Designing a minibinder against a DUF1311 protein from Lelliottia amnigena

The target was a DUF1311 domain-containing protein from Lelliottia amnigena, or possibly one domain of it, and the binder was a helical protein of 70 residues.

Target sequence: MCIFRGFNRQFLTVVLFWVFSYPALAENIHSGYKASILENQDVIQCSEKYVEMKSQNDYQDNDDYYHQCVKRVGEKSEKILQLEYQKKLKEITSSDNYELYDSPGAEKQSLRPRIISHFINEQKIWQAYRDSYCQNVILGAVVGDSAFVGSIACTINMNARRVEEIHLMYTPDSSWSHPE

Starting binder: DDESSFWARRKNEGRELLRELLDEFRSENPNGNVKDFLKFIKKKVKDIEILFFMLQVLIDDSDDFLSALR

In silico complex, binder last:
Amino acid sequence: MCIFRGFNRQFLTVVLFWVFSYPALAENIHSGYKASILENQDVIQCSEKYVEMKSQNDYQDNDDYYHQCVKRVGEKSEKILQLEYQKKLKEITSSDNYELYDSPGAEKQSLRPRIISHFINEQKIWQAYRDSYCQNVILGAVVGDSAFVGSIACTINMNARRVEEIHLMYTPDSSWSHPE
Amino acid sequence: DDESSFWARRKNEGRELLRELLDEFRSENPNGNVKDFLKFIKKKVKDIEILFFMLQVLIDDSDDFLSALR
Repeated sequence: MCIFRGFNRQFLTVVLFWVFSYPALAENIHSGYKASILENQDVIQCSEKYVEMKSQNDYQDNDDYYHQCVKRVGEKSEKILQLEYQKKLKEITSSDNYELYDSPGAEKQSLRPRIISHFINEQKIWQAYRDSYCQNVILGAVVGDSAFVGSIACTINMNARRVEEIHLMYTPDSSWSHPE
Repeated sequence: DDESSFWARRKNEGRELLRELLDEFRSENPNGNVKDFLKFIKKKVKDIEILFFMLQVLIDDSDDFLSALR
């Protein structure tokens, strides 16, 4: 019972300190991460232009411009990702940097087909992850236009990060061991 | 739920800031239009996440905010 009395006073003090400090600290850290998900200048420009159009016309909710603008930004992002993926796949398929073998002997097997297969599968797995992740983001958002815009913004940001990952891929050395 | 609370909280935060900035804008620019107001908020608001939510408020509640502007 002495533990209960001492625990309650220290627990209330520690809990109030942790609760007050923790939300403020968590807000700062997660604000940066969440901003990168929702932060998209092309989507901001769509929103800005749409507000201007509404101010000049009757305020009707059935204007198709906003969805088409955000959709075009998403399609541009997808095209950039596909281009960069195909460029890397061509590099892996054709460059001498990927002319690697599993052994030095006469019965050596080329590693290139395995590297190609792994890269294709890696992109497939990544895309499934992106789609699941961005669906989970919008599950917490709201229905309607905000969910659509949030999903597209999430996808665009994930695509930009994947393009950076593709650009940072190291040329394999002649050894069969790869850094992870 | 936390994510619903986060979105609603940030949208409300954007709405409150938008009211303050609209009052300030009209005081300083009594003949300002929507285009002028959009430039004004972009200059004042550096946090792009808050700007995103403010623009969502302007889209969703345009009659409430834009009817006061020419």

The site was largely helical. One stretch of the target presented I44, S47, Y50 and V51 among the charged E48, E52 and K54, with L38, A141, S146 and V149 extending the surface. The binder lay across it using its first three helices.

All structures and binding outcomes here were computed, and none came from an assay. Each step mutated the best design so far, called the parent.

1. E3K/F53H gave a predicted loss in binding against the parent. Binder F53 had rested on target L38, which the more polar histidine only grazed. At binder position 3, lysine lost the glutamate's faint contact with target G140, and the pose shifted. Weaker hydrophobic cover of the leucine was a plausible cause, although the charge reversal could have contributed.

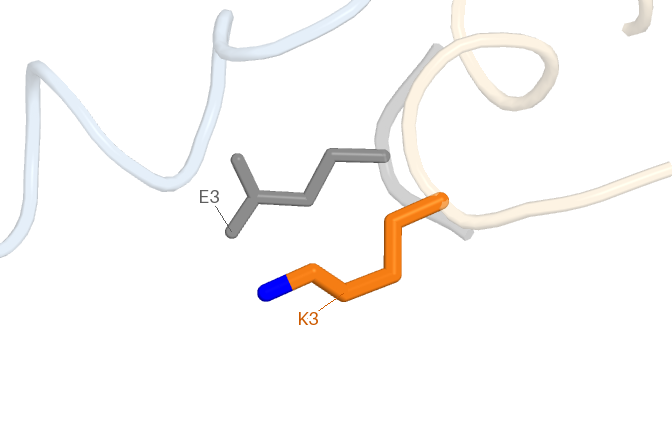
E3K, with the old binder laid onto the new pose and no target residue near enough to draw; close-ups show old side chains in gray, new ones in orange and target residues in blue. Dashes in these pictures mark polar contacts in a single prediction; some don't hold up in repeat predictions, and the text doesn't count them.

2. V34Y/L58M was a large predicted setback. Binder V34 had lain against target S55, and binder L58 against target V51, but the variant could not be placed reliably. A bulky ring may have crowded the first spot, or flexible methionine may have fitted the second less well than leucine.

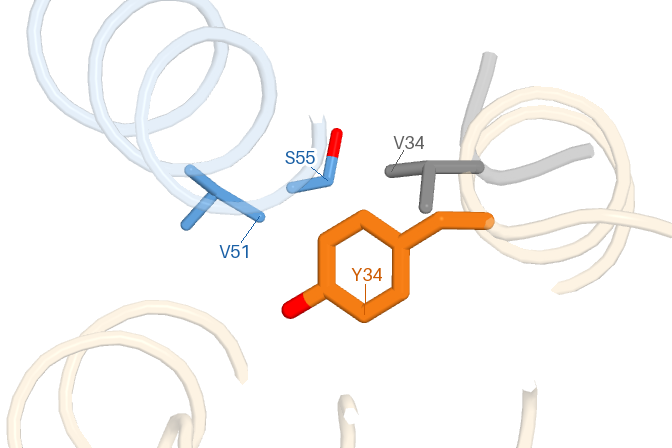
V34Y beside target V51 and S55.

3. With V34I/F52L, the binder likely ranked below the parent. Binder I34 reached target V51 and E52 as well as S55. However, binder F52 had sat against target I44 and V149, whereas leucine only brushed target L38, I44 and S146. The pose shifted, and despite new contacts elsewhere, binder L55 left target I44 and binder Q56 lost its hydrogen bond to target Y66. The smaller side chain at 52 probably underfilled a hydrophobic patch.

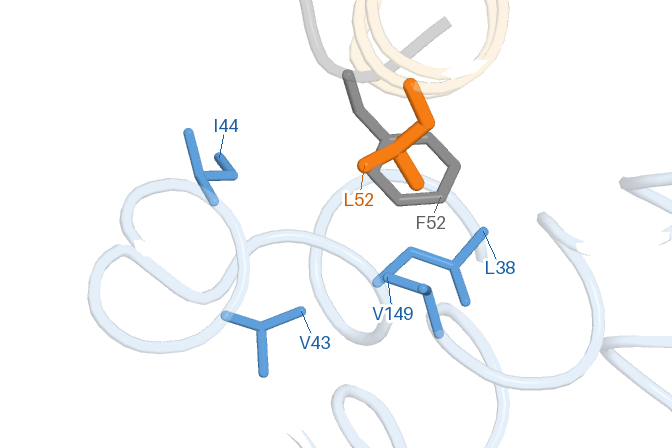
F52L among target L38, V43, I44 and V149.

4. For K35M/L55A, the computed outcome was a heavy loss. Binder L55 had spanned target I44, S47 and E48, and binder K35 had lain along target E52. No dependable pose remained. Alanine could hardly fill the leucine's central place, and methionine removed a positive charge beside an acidic residue, so either mutation could have hurt.

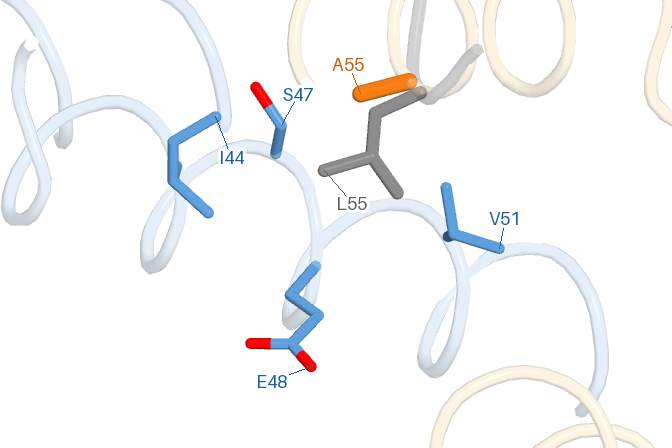
L55A, laid onto the parent's pose, with target I44, S47, E48 and V51.

5. W7L/E49D was a setback in the predictions. Binder W7 had covered target A141 and S146, but leucine kept only A141. Binder E49 had skimmed target S31, K34 and A35, and the shorter aspartate skimmed only A35. A new hydrogen bond from binder R70 to the backbone of target S55 did not rescue the variant, which may have missed the broad indole surface.

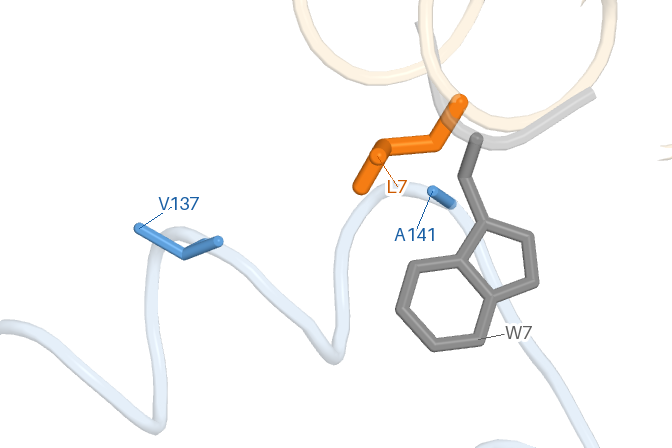
W7L, with the old binder laid onto the new pose, near target V137 and A141.

6. I48N/S62Y was expected to bind far less well than the parent. Binder I48 had contacted target E39, Q41 and I44, while binder S62 lay just within reach of target K54 and Y59. The variant had no credible pose. Asparagine's polar amide or tyrosine's bulk might have been poorly accommodated, but the pair could not be separated.

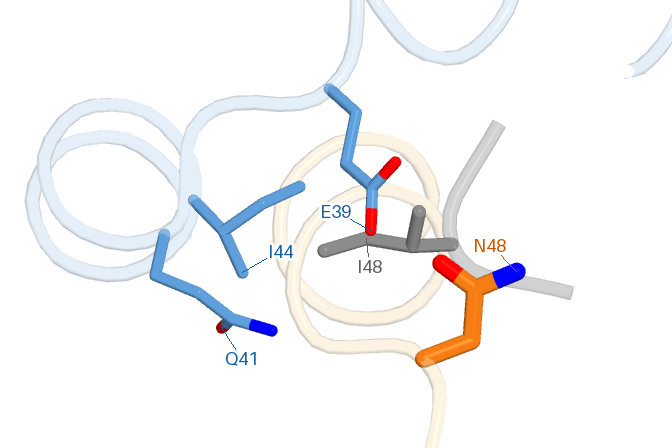
I48N, laid onto the parent's pose, beside target E39, Q41 and I44.

7. E49L/F52T produced a large predicted loss. Again the model found no convincing placement. Binder E49 had made only glancing contacts, whereas binder F52 had engaged target I44 and V149. As in step 3, removing the ring was the likelier problem, since threonine is small and partly polar, though leucine at 49 also removed a charge.

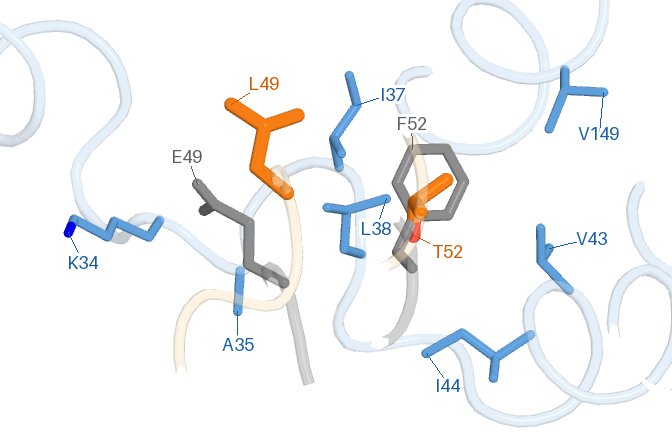
E49L/F52T with target K34, A35, I37, L38, V43, I44 and V149.

8. F6T/L58Y came out as a severe computed setback. Binder F6 had leaned on target K34 and binder L58 on target V51, and the variant's position was left uncertain. Threonine gave up aromatic surface, while tyrosine may have been too large against the valine. Both replacements of L58 had now accompanied an unreliable pose, neither in isolation.

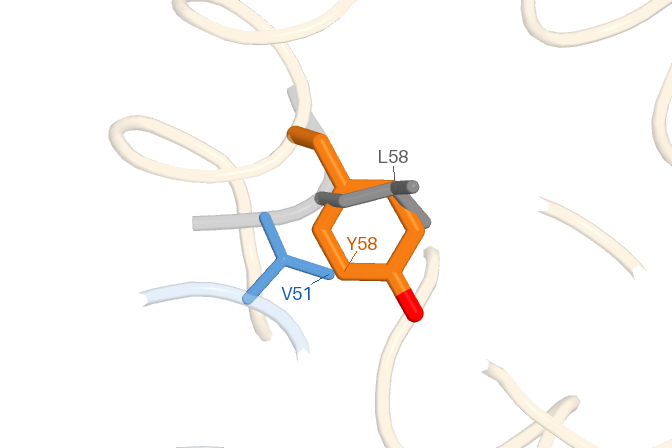
L58Y next to target V51.

9. With V34I/L69F, the binder likely ranked above the parent, and both mutations were carried forward. The extra methyl group of binder I34 added target V51 to its contact with S55. Binder L69 had made no persistent contact, and phenylalanine only grazed target S55, but binder L66 now settled against target K54 and S55. A backbone hydrogen bond from binder I59 to target K54 was lost. Closer packing at this end probably explained the gain. V34I had also appeared in the poorer variant of step 3, so its benefit, if any, depended on the accompanying mutation.

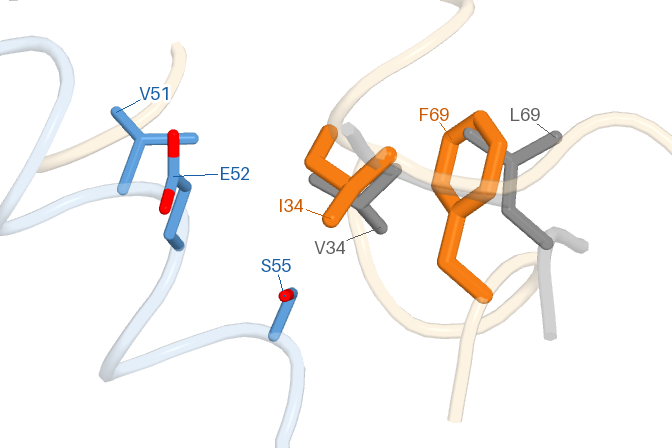
V34I/L69F with target V51, E52 and S55.

10. D2R/L66Y was a predicted loss against the new parent. Binder Y66 met the same target residues as the leucine had: V51, K54 and S55. Binder D2 had lacked a stable partner, and arginine merely brushed target V143. Binder I59 regained its hydrogen bond to target K54 but lost contact with V51. These small exchanges did not clearly explain the result.

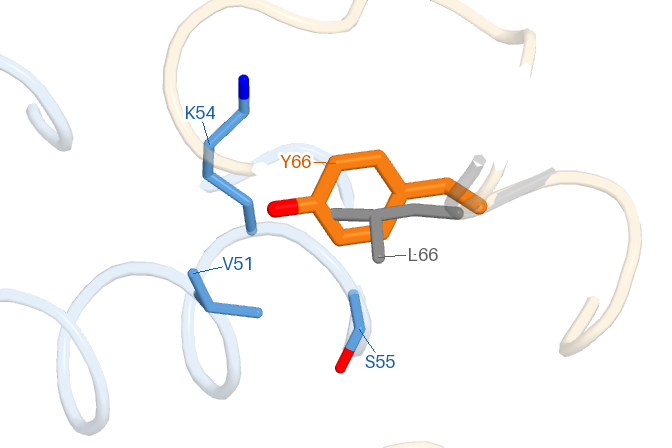
L66Y against target V51, K54 and S55.

11. F52I/L55Y set predicted binding back. In this parent, binder F52 touched target L38, V43, I44 and V149, of which isoleucine retained only L38. Binder Y55 kept target S47 and E48 and hydrogen-bonded to the latter, but gave up I44. The pose shifted, with some contacts gained elsewhere, while binder K42 no longer lay against target E48 and binder I48 left target Q41 and I44. The new hydrogen bond apparently could not make up for the lost hydrophobic packing.

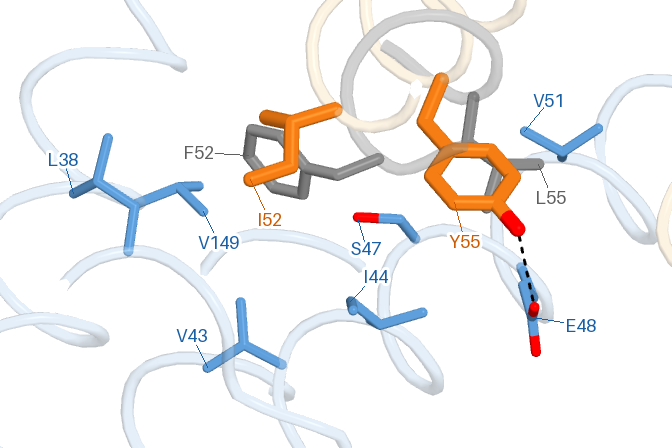
F52I/L55Y with target L38, V43, I44, S47, E48, V51 and V149.

12. A8G/I48G was expected to bind far better than the parent, and both mutations were kept. Binder position 8 had no lasting target contact before or after. Binder G48 only grazed target E39, giving up the isoleucine's contacts with Q41 and I44, and binder F52 left target V43 and I44. The gains came at the binder's N terminus: D1 lay against target V143 and hydrogen-bonded to the backbone of V142, while D2 formed a backbone-to-backbone hydrogen bond with target G140. Less bulk or more flexibility may have let the terminus reach this loop, but neither glycine could be credited alone. Evidently I48 was dispensable here, so its lost contacts were probably not the whole story in step 6.

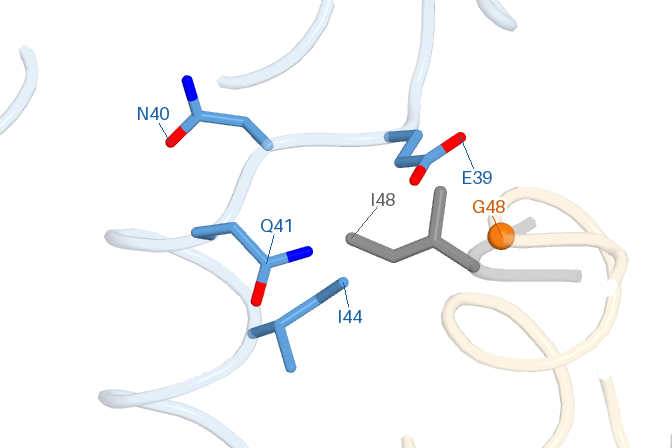
I48G near target E39, N40, Q41 and I44.

13. For E16N/K39A, the predicted outcome was a wash, and the parent was retained. Neither binder position engaged the target consistently, before or after mutation. Removing these opposite charges also left the net charge unchanged, consistent with the lack of effect.

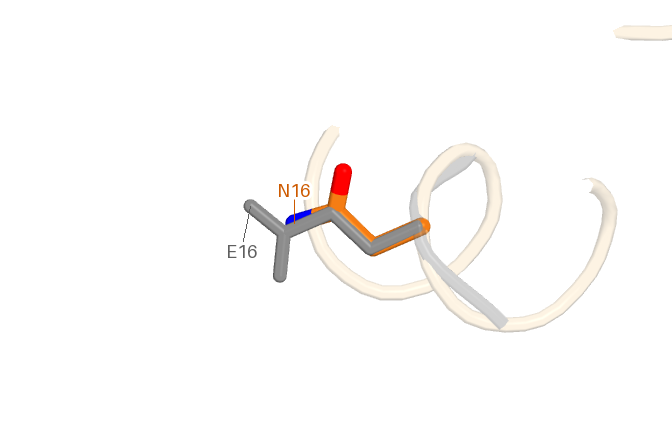
E16N, with no target residue near enough to draw.

14. E49P/L58E was a major predicted setback. By now binder E49 lay against target S36 and hydrogen-bonded to it, while binder L58 still covered target V51. The variant had no trustworthy pose. Proline could not supply that side-chain hydrogen bond and might have distorted the third helix, while glutamate would have put a charge against a hydrophobic valine.

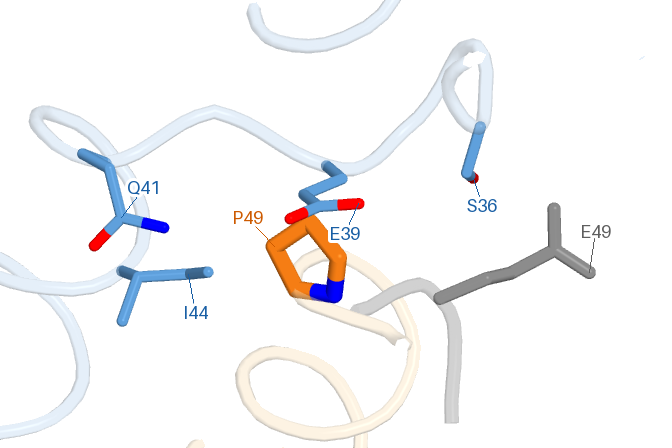
E49P, laid onto the parent's pose, with target S36, E39, Q41 and I44.

15. With K35M/F53V, the binder likely ranked far below the parent. Binder M35 still lay along target E52, though without lysine's complementary charge. Binder V53 no longer held the phenylalanine's contact with target L38, and the contacts from binder D1 and D2 to target G140, V142 and V143 disappeared. Losing the ring may have loosened this side of the interface, in keeping with step 1, but K35M had also appeared in the poor variant of step 4.

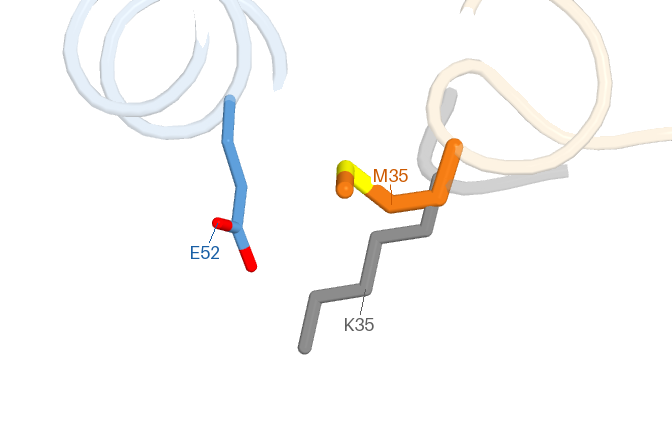
K35M beside target E52.

The best design was that of step 12, carrying A8G/V34I/I48G/L69F. It was predicted to bind far better than the start, with a confidently modelled interface.

Final binder: DDESSFWGRRKNEGRELLRELLDEFRSENPNGNIKDFLKFIKKKVKDGEILFFMLQVLIDDSDDFLSAFR

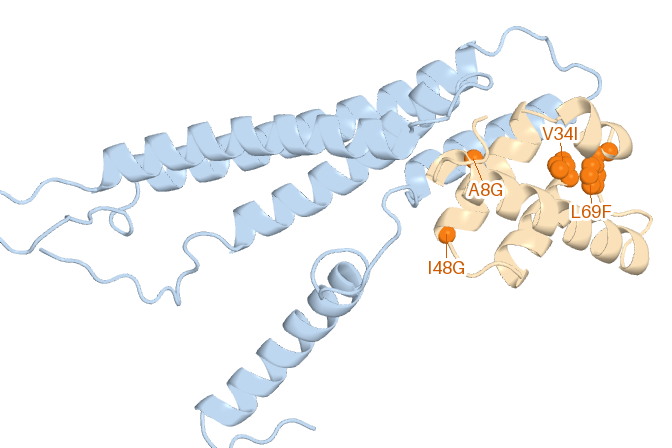
The final complex, with the target in pale blue, the binder in pale orange and side chains that differ from the start as orange spheres.

The predictions favored a hydrophobic center with polar contacts around it, although paired mutations made each single-residue preference an inference. Aliphatic side chains suited the target helix running from I44 to S55: binder L55 against I44, S47 and E48, with binder I34, L38, L58, I59 and L66 gathered around V51. Aromatic rings suited the neighboring patch, where binder W7, F52 and F53 all met target L38. Binder W7 also reached target I138, A141, S146 and G150, binder F52 reached target V149, and binder F6 lay on target V137.

Around that center, the favored design kept lysines at binder 35 and 42 beside target E52 and E48, the latter forming a salt bridge. Binder E49, Q56, D60 and R70 hydrogen-bonded to target S36, Y66, S146 and the K54 backbone, respectively. Binder D1, D2 and S5 fastened onto the backbone of the target loop from L139 to V143, in a design with glycines at 8 and 48.

The predictions argued against replacing the binder's rings at 6, 7, 52 and 53 with smaller side chains, changing the leucines at 55 and 58, removing the charge at 35, or introducing tyrosine at 34 or 66. Binder positions 16 and 39, away from the interface, appeared tolerant of change.